Side-chain preferences of an antibody Fv against a Clostridiaceae FeS cluster biogenesis protein

A loop lysine, met in the starting model by a leucine and a pair of aspartates from the antibody light chain, was the most distinctive residue of this site. The target was an FeS cluster biogenesis domain-containing protein from Clostridiaceae, possibly a single domain of it, and the binder was an antibody Fv. All structures and effects on binding described here were computed, and none has been checked by experiment.

Target sequence: MNITIEDKALSYAREKEGDFVVRTISAPGGCFSMDVREITVEFIKDFKVNEKIFNSYSYKEINVFIEKGLEIKDDEVLIYQKAKLPFIGERFGSKGVSVKYL

Starting design: VH: QVQLVQSGAEVKKPGASVKVSCKASGYIFTRYGINWMRQAPGQGLEWMGWISGLNGGTTYADKFQGRVTFTLDTSISTAYMELSRLRSDDTAVYYCARLNSYQGYALDYWGQGTLVTVSS VL: DVVMTQSPLSLPVTLGQPASISCRSSQSLQLNPFLQLLHWYLQKPGQSPQLLIYLADDRESGVPDRFSGSGSGTDFTLKISRVEAEDVGVYYCMQNLHSPYTFGQGTKLEIK

Predicted structure:
Amino acid sequence: MNITIEDKALSYAREKEGDFVVRTISAPGGCFSMDVREITVEFIKDFKVNEKIFNSYSYKEINVFIEKGLEIKDDEVLIYQKAKLPFIGERFGSKGVSVKYL
Amino acid sequence: QVQLVQSGAEVKKPGASVKVSCKASGYIFTRYGINWMRQAPGQGLEWMGWISGLNGGTTYADKFQGRVTFTLDTSISTAYMELSRLRSDDTAVYYCARLNSYQGYALDYWGQGTLVTVSS
Amino acid sequence: DVVMTQSPLSLPVTLGQPASISCRSSQSLQLNPFLQLLHWYLQKPGQSPQLLIYLADDRESGVPDRFSGSGSGTDFTLKISRVEAEDVGVYYCMQNLHSPYTFGQGTKLEIK
């Protein structure tokens, strides 16, 4: 597994001293009452990792925790900073990670 | 110390609405979901749905779709459940609980419950 | 909807003896090779439910080690190695892999 953090996100993580957490959340289903899971990337200071749920990785001394059971394209994951939105703080995203649907 | 404190007991007539609040403290409110359950007297637990603190998305159990609304006020770390067109079989204790997707997707902290009595 | 079936529904137990509660689901609760989205709650008399076991076999912080969970797929078990007076209440299993989330009917544990 190769983890890369984009320079902007890496600089942010060093300044704020925290971890990246890649996980799923349930989104509202449409008309079918299905849980739709979305990938999120969160920045969390001093994350208390549960190793049954997350795999632990690092890039240049910044921790990246990735929820188990996600599809990883080509064993590569990129963490990057998204554009800011009004009234929303710093936002982050990932490439190479997707939800595995049954 | 994670804590969920619910609003007090309510007595309602059939056809009315009730709005129960759930004030959270001791954690970052927008990182977790709030689930709502109810328990009729002497009965088991019934899930009503949940709301994501991250994006405000809601899922309602089909049984309550069209009668229940979940909302958040993130400025005061409070979740709300409003149930409309009340009938006597809505008499129950209503619970909020935090969904912890970081530590196993469980409902790890529960509010104290809010008794809603619907009687004519 | 996923049906959660607990057995027994009533469980009188002598103090210091073991207890075992079965929970069966109508569909698999396995999210991936690592995770079973099956959780156990205890509701003591007059109290809110409290989390005991999550992900089938993980004890929540502060839960005594006499409680243990096991199982996978559709069959799960909660065991209490030596029942104490404080263990009285109603035990619920719960699944949250499939919407709507569903609870078992509850198992009332009593000291006989």
């Amino acid at each position: 597994m190769n983890i890369t953090i984009e320079d902007k996100a890496l600089s942010y993580a060093r300044e704020k001293e925290g971890d990246f957490v890649v996980r799923t959340i349930s989104a509202p289903g449409g008309c079918f009452s299905m849980d739709v899971r979305e990938i999120t990337v969160e920045f969390i200071k001093d994350f208390k990792v549960n190793e049954k749920i997350f795999n632990s990785y690092s890039y240049k001394e910044i921790n990246v925790f990735i929820e188990k059971g996600l599809e990883i394209k080509d064993d590569e994951v990129l963490i990057y900073q998204k554009a800011k939105l009004p009234f929303i703080g710093e936002r982050f995203g990932s490439k190479g990670v997707s939800v595995k649907y049954l | 110390q994670v804590q969920l404190v619910q609003s007090g007991a309510e007595v309602k007539k059939p056809g009315a609405s009730v709005k129960v609040s759930c004030k959270a403290s001791g954690y970052i409110f927008t990182r977790y979901g709030i689930n709502w359950m109810r328990q009729a007297p002497g009965q088991g637990l019934e899930w009503m749905g949940w709301i994501s603190g991250l994006n405000g998305g809601t899922t309602y159990a089909d049984k309550f779709q069209g009668r229940v609304t979940f909302t958040l006020d993130t400025s005061i770390s409070t979740a709300y459940m409003e149930l409309s067109r009340l009938r006597s079989d809505d008499t129950a204790v209503y619970y909020c609980a935090r969904l912890n997707s970081y530590q196993g997707y469980a409902l790890d902290y529960w509010g104290q419950g809010t008794l809603v009595t619907v009687s004519s | 909807d996923v049906v959660m079936t607990q057995s027994p529904l009533s469980l009188p137990v002598t103090l210091g003896q073991p207890a075992s509660i079965s929970c069966r689901s109508s569909q698999s609760l396995q999210l991936n090779p690592f995770l079973q989205l099956l959780h156990w709650y205890l509701q003591k008399p007059g109290q809110s439910p409290q989390l005991l076991i999550y992900l089938a076999d993980d004890r929540e912080s502060g839960v005594p080690d006499r409680f243990s969970g096991s199982g996978s797929g559709t069959d799960f078990t909660l065991k209490i190695s030596r029942v104490e007076a404080e263990d009285v209440g109603v035990y619920y299993c719960m699944q949250n892999l499939h919407s709507p989330y569903t609870f078992g009917q509850g198992t009332k544990l009593e000291i006989k």

Binder residues carry H: for the heavy chain or L: for the light chain, and residues without a prefix belong to the target. Numbering runs sequentially along each chain and follows no antibody scheme.

At the start, that lysine, Lys52, formed salt bridges with L:Asp57 and L:Asp58 and lay against L:Leu35, while L:Leu55 rested on neighboring Ile53. In CDR-H3, H:Tyr102 sat among Arg23, Glu42, Ile44 and Phe47, and H:Ser101, H:Gln103 and H:Tyr105 supplied hydrogen bonds. CDR-H1 reached Arg23, Phe43 and Ile44, and CDR-H2 covered the strand residues Ile25 and Ser26. Each candidate was made from the best design so far, the incumbent, and compared with it.

L:D58R, in CDR-L2, ranked lower than the starting design. The aspartate had lain against Lys52 and paired with its charge, whereas the arginine could not be placed with confidence. A positive side chain beside a lysine would give up the salt bridge and might be repelled, which is a likely reason for the drop.

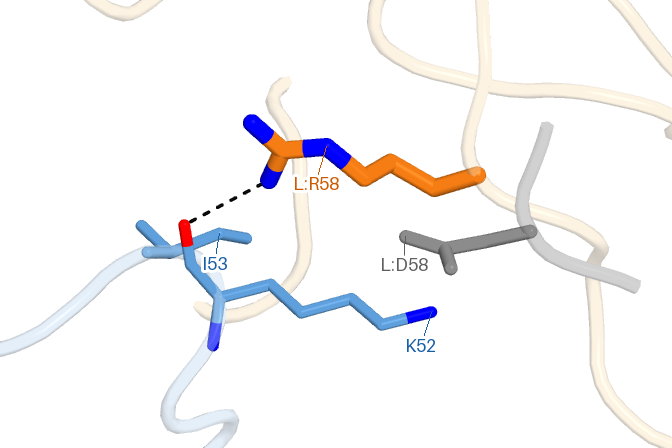
L:D58R is shown with target Lys52 and Ile53, with the old side chain in gray, the new one in orange and the target residues in blue. These views use one predicted model apiece and draw its polar contacts as dashes; the discussion ignores those that don't recur across predictions.

H:Q103E, in CDR-H3, was expected to hurt binding severely. The glutamine had made a hydrogen bond to the backbone of Lys48, and the model gave no reliable position for the glutamate. The two are nearly the same shape, but glutamate is charged and lacks the amide's ability to donate a hydrogen bond. This target loop may therefore need a neutral donor.

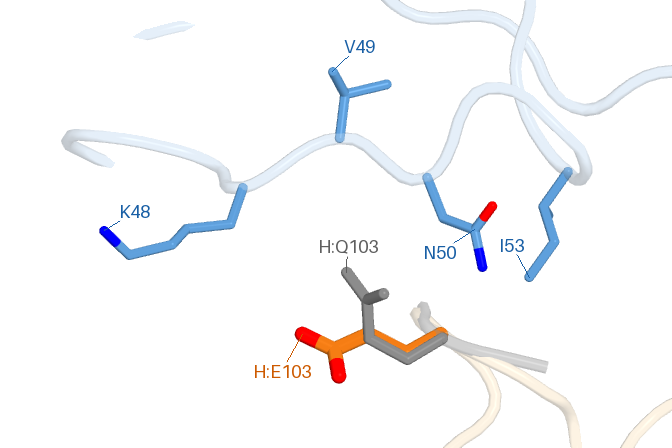
H:Q103E is shown beside target Lys48, Val49, Asn50 and Ile53.

L:D57E + L:S99H ranked about level with the incumbent and was not kept. In CDR-L2, the longer glutamate lost the aspartate's salt bridge to Lys52 and found no lasting partner. In CDR-L3, where the serine had only grazed Ser33 and Asp35, the histidine lay along Ser33, Met34 and Asp35, with a main-chain hydrogen bond to the Ser33 backbone and a hydrogen bond to Asp35. L:Tyr54 also gained a hydrogen bond to Asn50. Losses and gains may have cancelled, but neither replacement was tried alone.

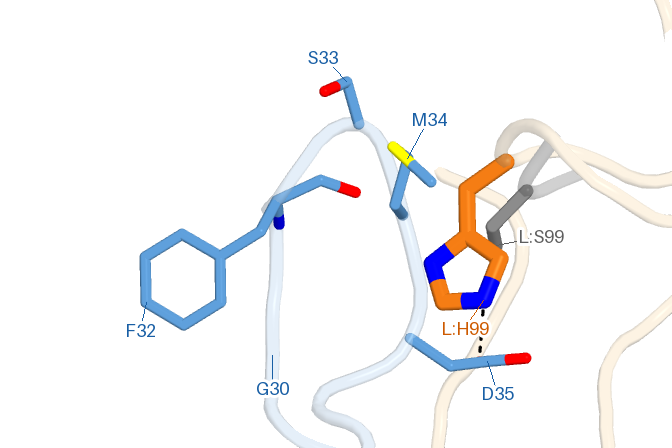
L:S99H is shown with target Gly30, Phe32, Ser33, Met34 and Asp35.

L:F34G, in CDR-L1, was computed to be favorable, and this candidate became the incumbent. The phenylalanine had leaned on Lys68, while the glycine only brushed Lys52. The binder shifted on the target, bringing H:Tyr105 against Pro28 and L:Leu55 against Lys52. Since glycine offered almost no contact of its own, the benefit probably came from removing a bulky ring or loosening the loop so that other residues could settle.

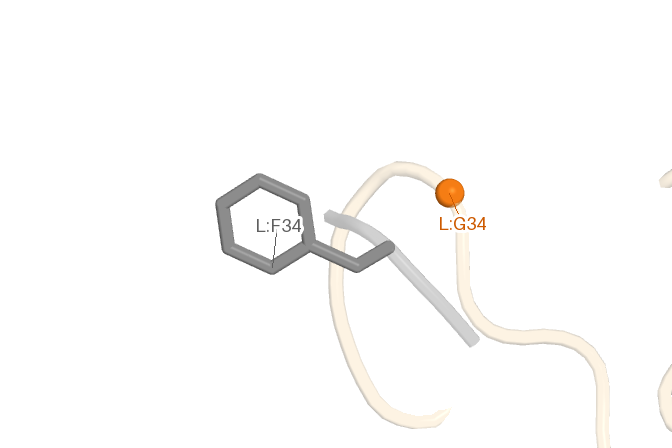
L:F34G is shown with the old binder laid onto the new pose and no target residue near enough to be drawn.

H:G104S gave a better predicted binder and was carried forward too. Both residues made only marginal contact with Ile53 from this position in CDR-H3. Elsewhere in the loop, H:Leu99 came to rest on Ala27 and H:Ser101 lost its hydrogen bond to Arg23. That exchange did not clearly explain the gain. Serine allows fewer backbone conformations than glycine, so it may have steadied the loop.

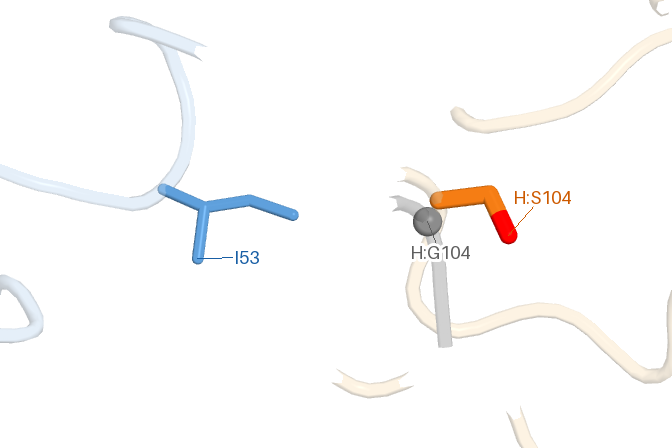
H:G104S is shown next to target Ile53.

H:G33E + H:L54Y ranked higher, and both replacements entered the incumbent. In CDR-H1, the glutamate made a hydrogen bond to Ser26 from a position where glycine had no consistent contact. In CDR-H2, the leucine had covered Ile25 and Thr40, and the tyrosine stayed on Ile25 while hydrogen bonding to Thr40. The pose moved as well. H:Asn55 bonded to the Ser26 backbone, H:Ser101 recovered its bond to Arg23 and L:Asp58 closed against Lys52, while H:Leu99 left Ala27 and both H:Tyr105 and L:Leu37 left Pro28. Polar partners for the target's strands appeared to be worth more than the lost loop packing, though the credit could not be assigned to either replacement.

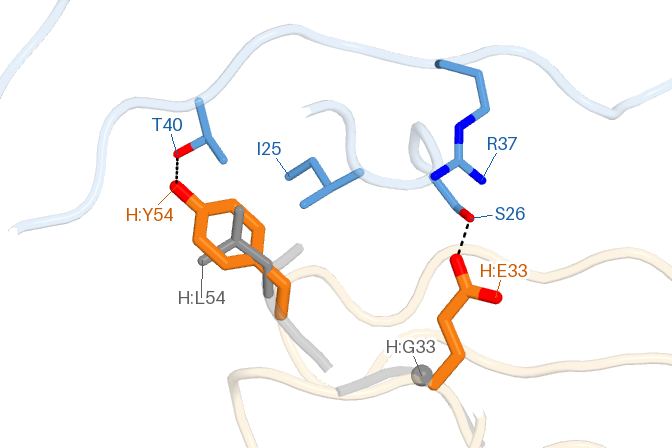
H:G33E + H:L54Y is shown with target Ile25, Ser26, Arg37 and Thr40.

With H:Y102W + H:Y105F, the Fv was expected to be a weaker binder. Tryptophan kept the packing against Arg23, Glu42, Ile44 and Phe47 and extended it to Val21, but lost the tyrosine's hydrogen bonds to Arg23 and Glu42. Phenylalanine stayed on Ile53 but had no hydroxyl for Glu67. H:Tyr54 also went from bonding with Thr40 to simply lying against it. Extra nonpolar contact seemed a poor exchange for hydroxyls facing charged residues, although this candidate did not separate the two positions.

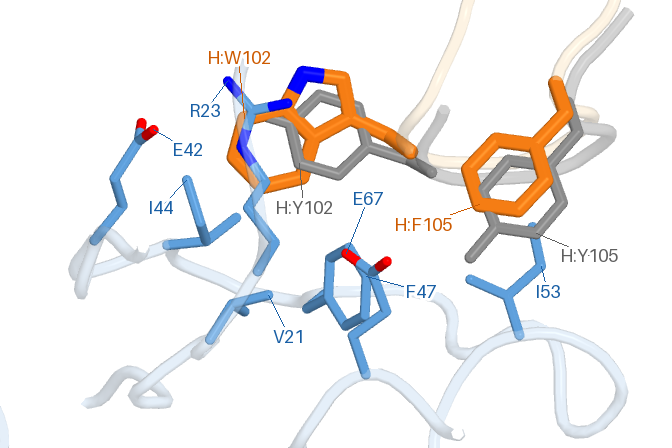
H:Y102W + H:Y105F is shown among target Val21, Arg23, Glu42, Ile44, Phe47, Ile53 and Glu67.

L:D58H was computed to be unfavorable. Histidine still lay against Lys52, but the salt bridge was gone, and L:Leu55 lost its contact with the same lysine. Because histidine is mostly neutral, the result suggested that removing the negative charge was costly even without the possible repulsion from arginine.

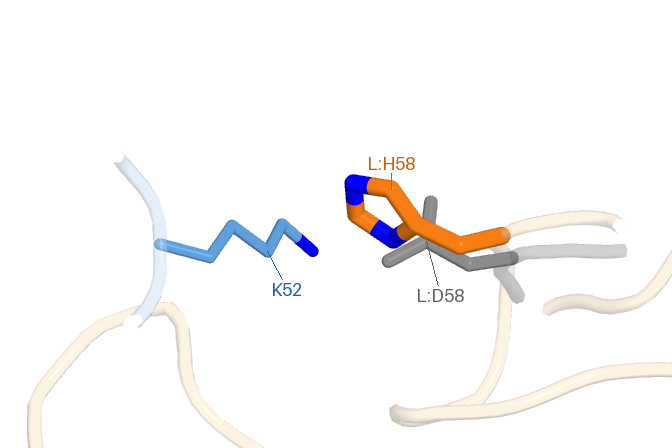
L:D58H is shown beside target Lys52.

H:W50L, in CDR-H2, left predicted binding essentially unchanged, and the incumbent kept its tryptophan. The large ring had rested on Ser26, which the leucine scarcely reached, and H:Asn55 picked up a hydrogen bond to Glu38. Either the ring's contact with a small polar residue was worth little, or the new bond made up for it.

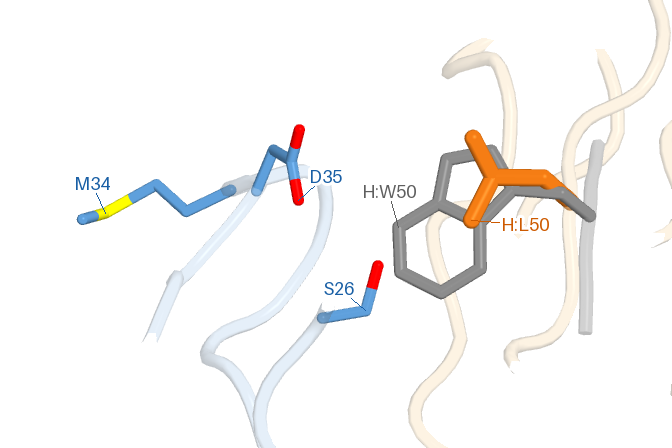
H:W50L is shown with target Ser26, Met34 and Asp35.

H:R31F, in CDR-H1, produced a poorer predicted binder. The hydrogen bond from this position's backbone to Arg23 survived, but the ring did not reproduce the arginine's packing against Ile44. H:Tyr54 again lost its hydrogen bond to Thr40 while remaining in contact with it. A rigid ring may have fitted this spot less well than a long, flexible, charged side chain.

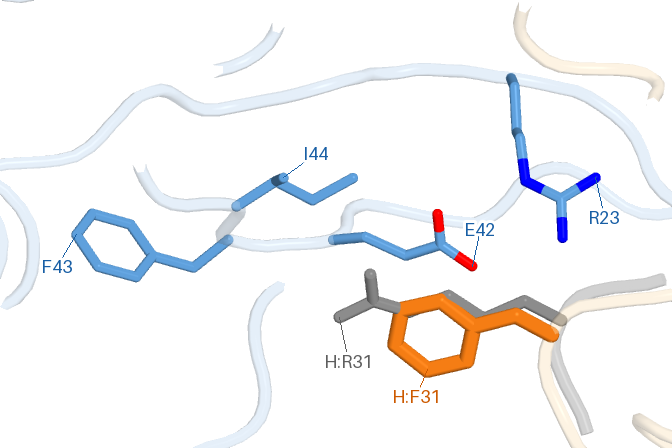
H:R31F is shown with target Arg23, Glu42, Phe43 and Ile44.

L:L35Y, in CDR-L1, ranked below the incumbent. The leucine had contacted Lys52, and the tyrosine contacted both Lys52 and Ile53, so the contacts did not account for the decline. One possibility is that the larger, more polar side chain sat awkwardly beside a lysine already surrounded by light-chain residues.

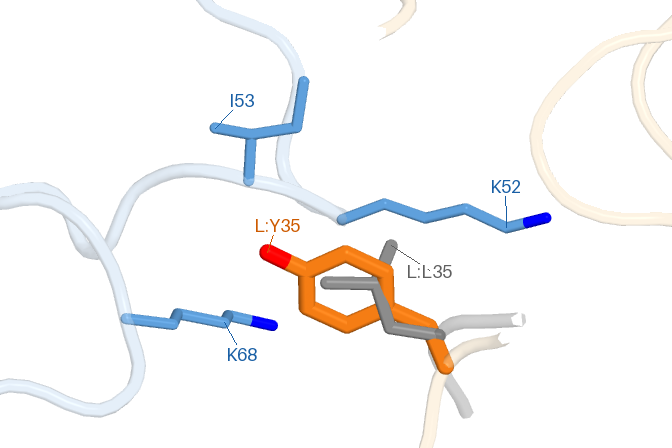
L:L35Y is shown near target Lys52, Ile53 and Lys68.

H:N55D + L:S99N was expected to hurt. In CDR-H2, the aspartate lost the asparagine's hydrogen bond to the Ser26 backbone and only skimmed Ile25. In CDR-L3, the new asparagine made a faint contact with Gly29, where serine had held no steady partner. The pose shifted, moving H:Glu33 and H:Trp50 from Ser26 to Ala27 and switching the H:Tyr54 hydrogen bond from Thr40 to Glu38. The disruption around Ser26 made the heavy-chain change from amide to acid a plausible cause, but no candidate isolated it.

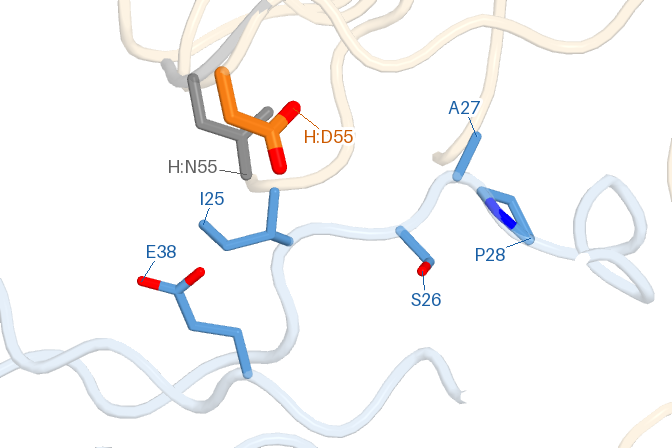
H:N55D is shown with target Ile25, Ser26, Ala27, Pro28 and Glu38.

The H:Y105V candidate was expected to be a weaker binder than the incumbent. Valine preserved the contact with Ile53 but could not hydrogen bond to Glu67. Phenylalanine had lost the same bond in the earlier pair, and this single replacement supported the inference that the position needs both the reach and the hydroxyl of tyrosine.

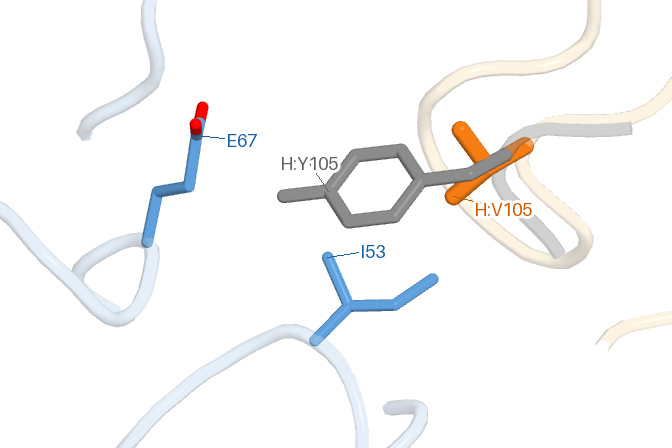
H:Y105V is shown with target Ile53 and Glu67.

H:S104G, a return to the starting residue, ranked lower, so the serine stayed. Contact with Ile53 was slight either way and offered no explanation. Serine had now been preferred to glycine in two different backgrounds, which was consistent with an effect on the shape or stiffness of CDR-H3.

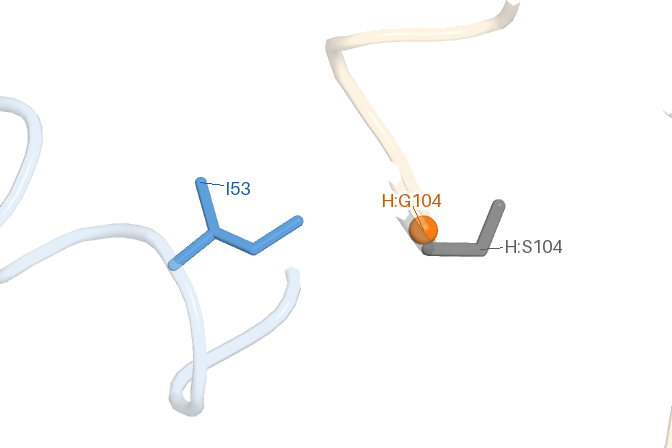
H:S104G is shown next to target Ile53.

H:G57A, in CDR-H2, was computed to be roughly neutral and was not adopted. The added methyl group settled against Pro28, which the glycine had hardly reached. There was evidently room for a small side chain, but filling it brought no clear predicted benefit.

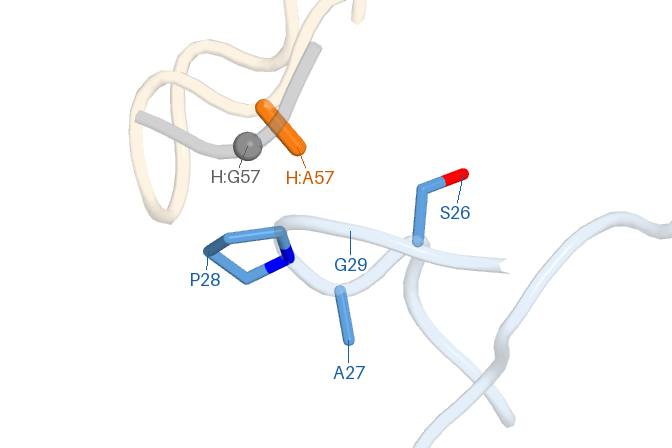
H:G57A is shown along target Ser26, Ala27, Pro28 and Gly29.

H:R31Y gave a much poorer predicted binder. The tyrosine kept both the backbone hydrogen bond to Arg23 and the packing against Ile44, so its own contacts did not explain the loss. Farther away, H:Glu33 lost its hydrogen bond to Ser26, the H:Tyr54 bond to Thr40 gave way to simple packing, and H:Tyr102 gained contact with Val21. Both aromatic replacements of H:Arg31 thus removed a positive charge and disturbed other heavy-chain hydrogen bonds. The additional loss at Ser26 may be why tyrosine fared worse than phenylalanine.

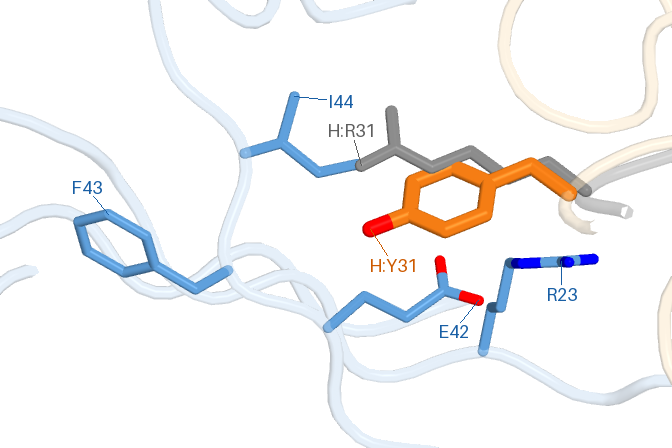
H:R31Y is shown with target Arg23, Glu42, Phe43 and Ile44.

L:D58W was computed to be unfavorable. The indole lay against Lys52 with no salt bridge, and L:Leu35 lost its contact with that lysine. Arginine, histidine and tryptophan had all ranked below aspartate here, and the simplest shared explanation was the missing negative charge.

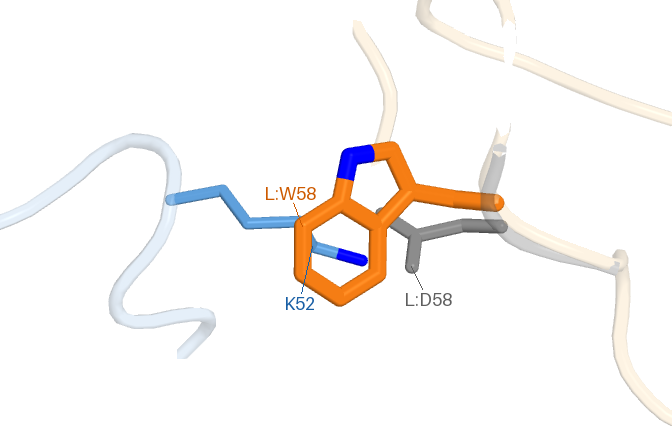
L:D58W is shown beside target Lys52.

The best design overall carried H:G33E + H:L54Y + H:G104S + L:F34G. It ranked far higher than the starting design, and its interface was predicted with confidence.

Final design: VH: QVQLVQSGAEVKKPGASVKVSCKASGYIFTRYEINWMRQAPGQGLEWMGWISGYNGGTTYADKFQGRVTFTLDTSISTAYMELSRLRSDDTAVYYCARLNSYQSYALDYWGQGTLVTVSS VL: DVVMTQSPLSLPVTLGQPASISCRSSQSLQLNPGLQLLHWYLQKPGQSPQLLIYLADDRESGVPDRFSGSGSGTDFTLKISRVEAEDVGVYYCMQNLHSPYTFGQGTKLEIK

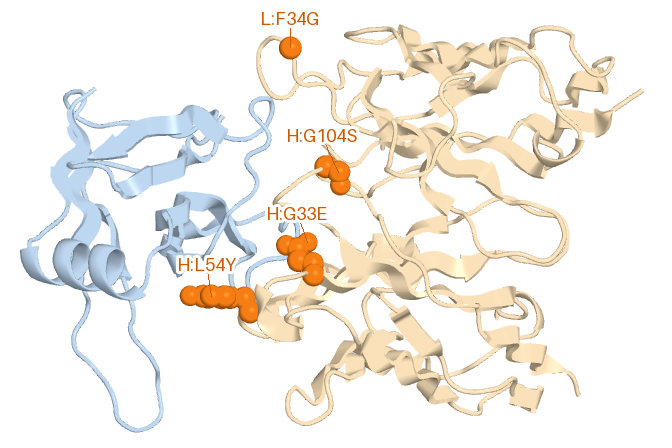
The whole final complex is shown with the target in pale blue, the binder in pale orange and the side chains that differ from the start as orange spheres.

The predictions favored a binder that met this target's charged and polar groups with matching partners. At Lys52, that meant aspartate at L:58, with L:Asp57 also forming a salt bridge and L:Leu35 and L:Leu55 packed alongside. In CDR-H3, it meant tyrosine at H:105 for Glu67, a neutral amide at H:103 for the Lys48 backbone, and serine over glycine at H:104. H:Ser101 and H:Tyr102 held Arg23, with the tyrosine also bonding to Glu42 and covering Ile44 and Phe47, though it was only ever replaced as part of a pair. Around Ile25, Ser26 and Thr40, the favored arrangement was a hydrogen-bonding group of H:Glu33, H:Tyr54 and H:Asn55, supported as a set more than individually. Arginine was preferred at H:31 beside Ile44, and glycine over phenylalanine at L:34, while H:50 tolerated leucine and H:57 alanine.

The predictions argued most strongly against an acid at H:103 and tyrosine at H:31. They also disfavored phenylalanine at H:31, tyrosine at L:35, loss of the charge at L:58 and loss of the hydroxyl at H:105. Added bulk was generally not expected to help where it cost a salt bridge or a hydrogen bond.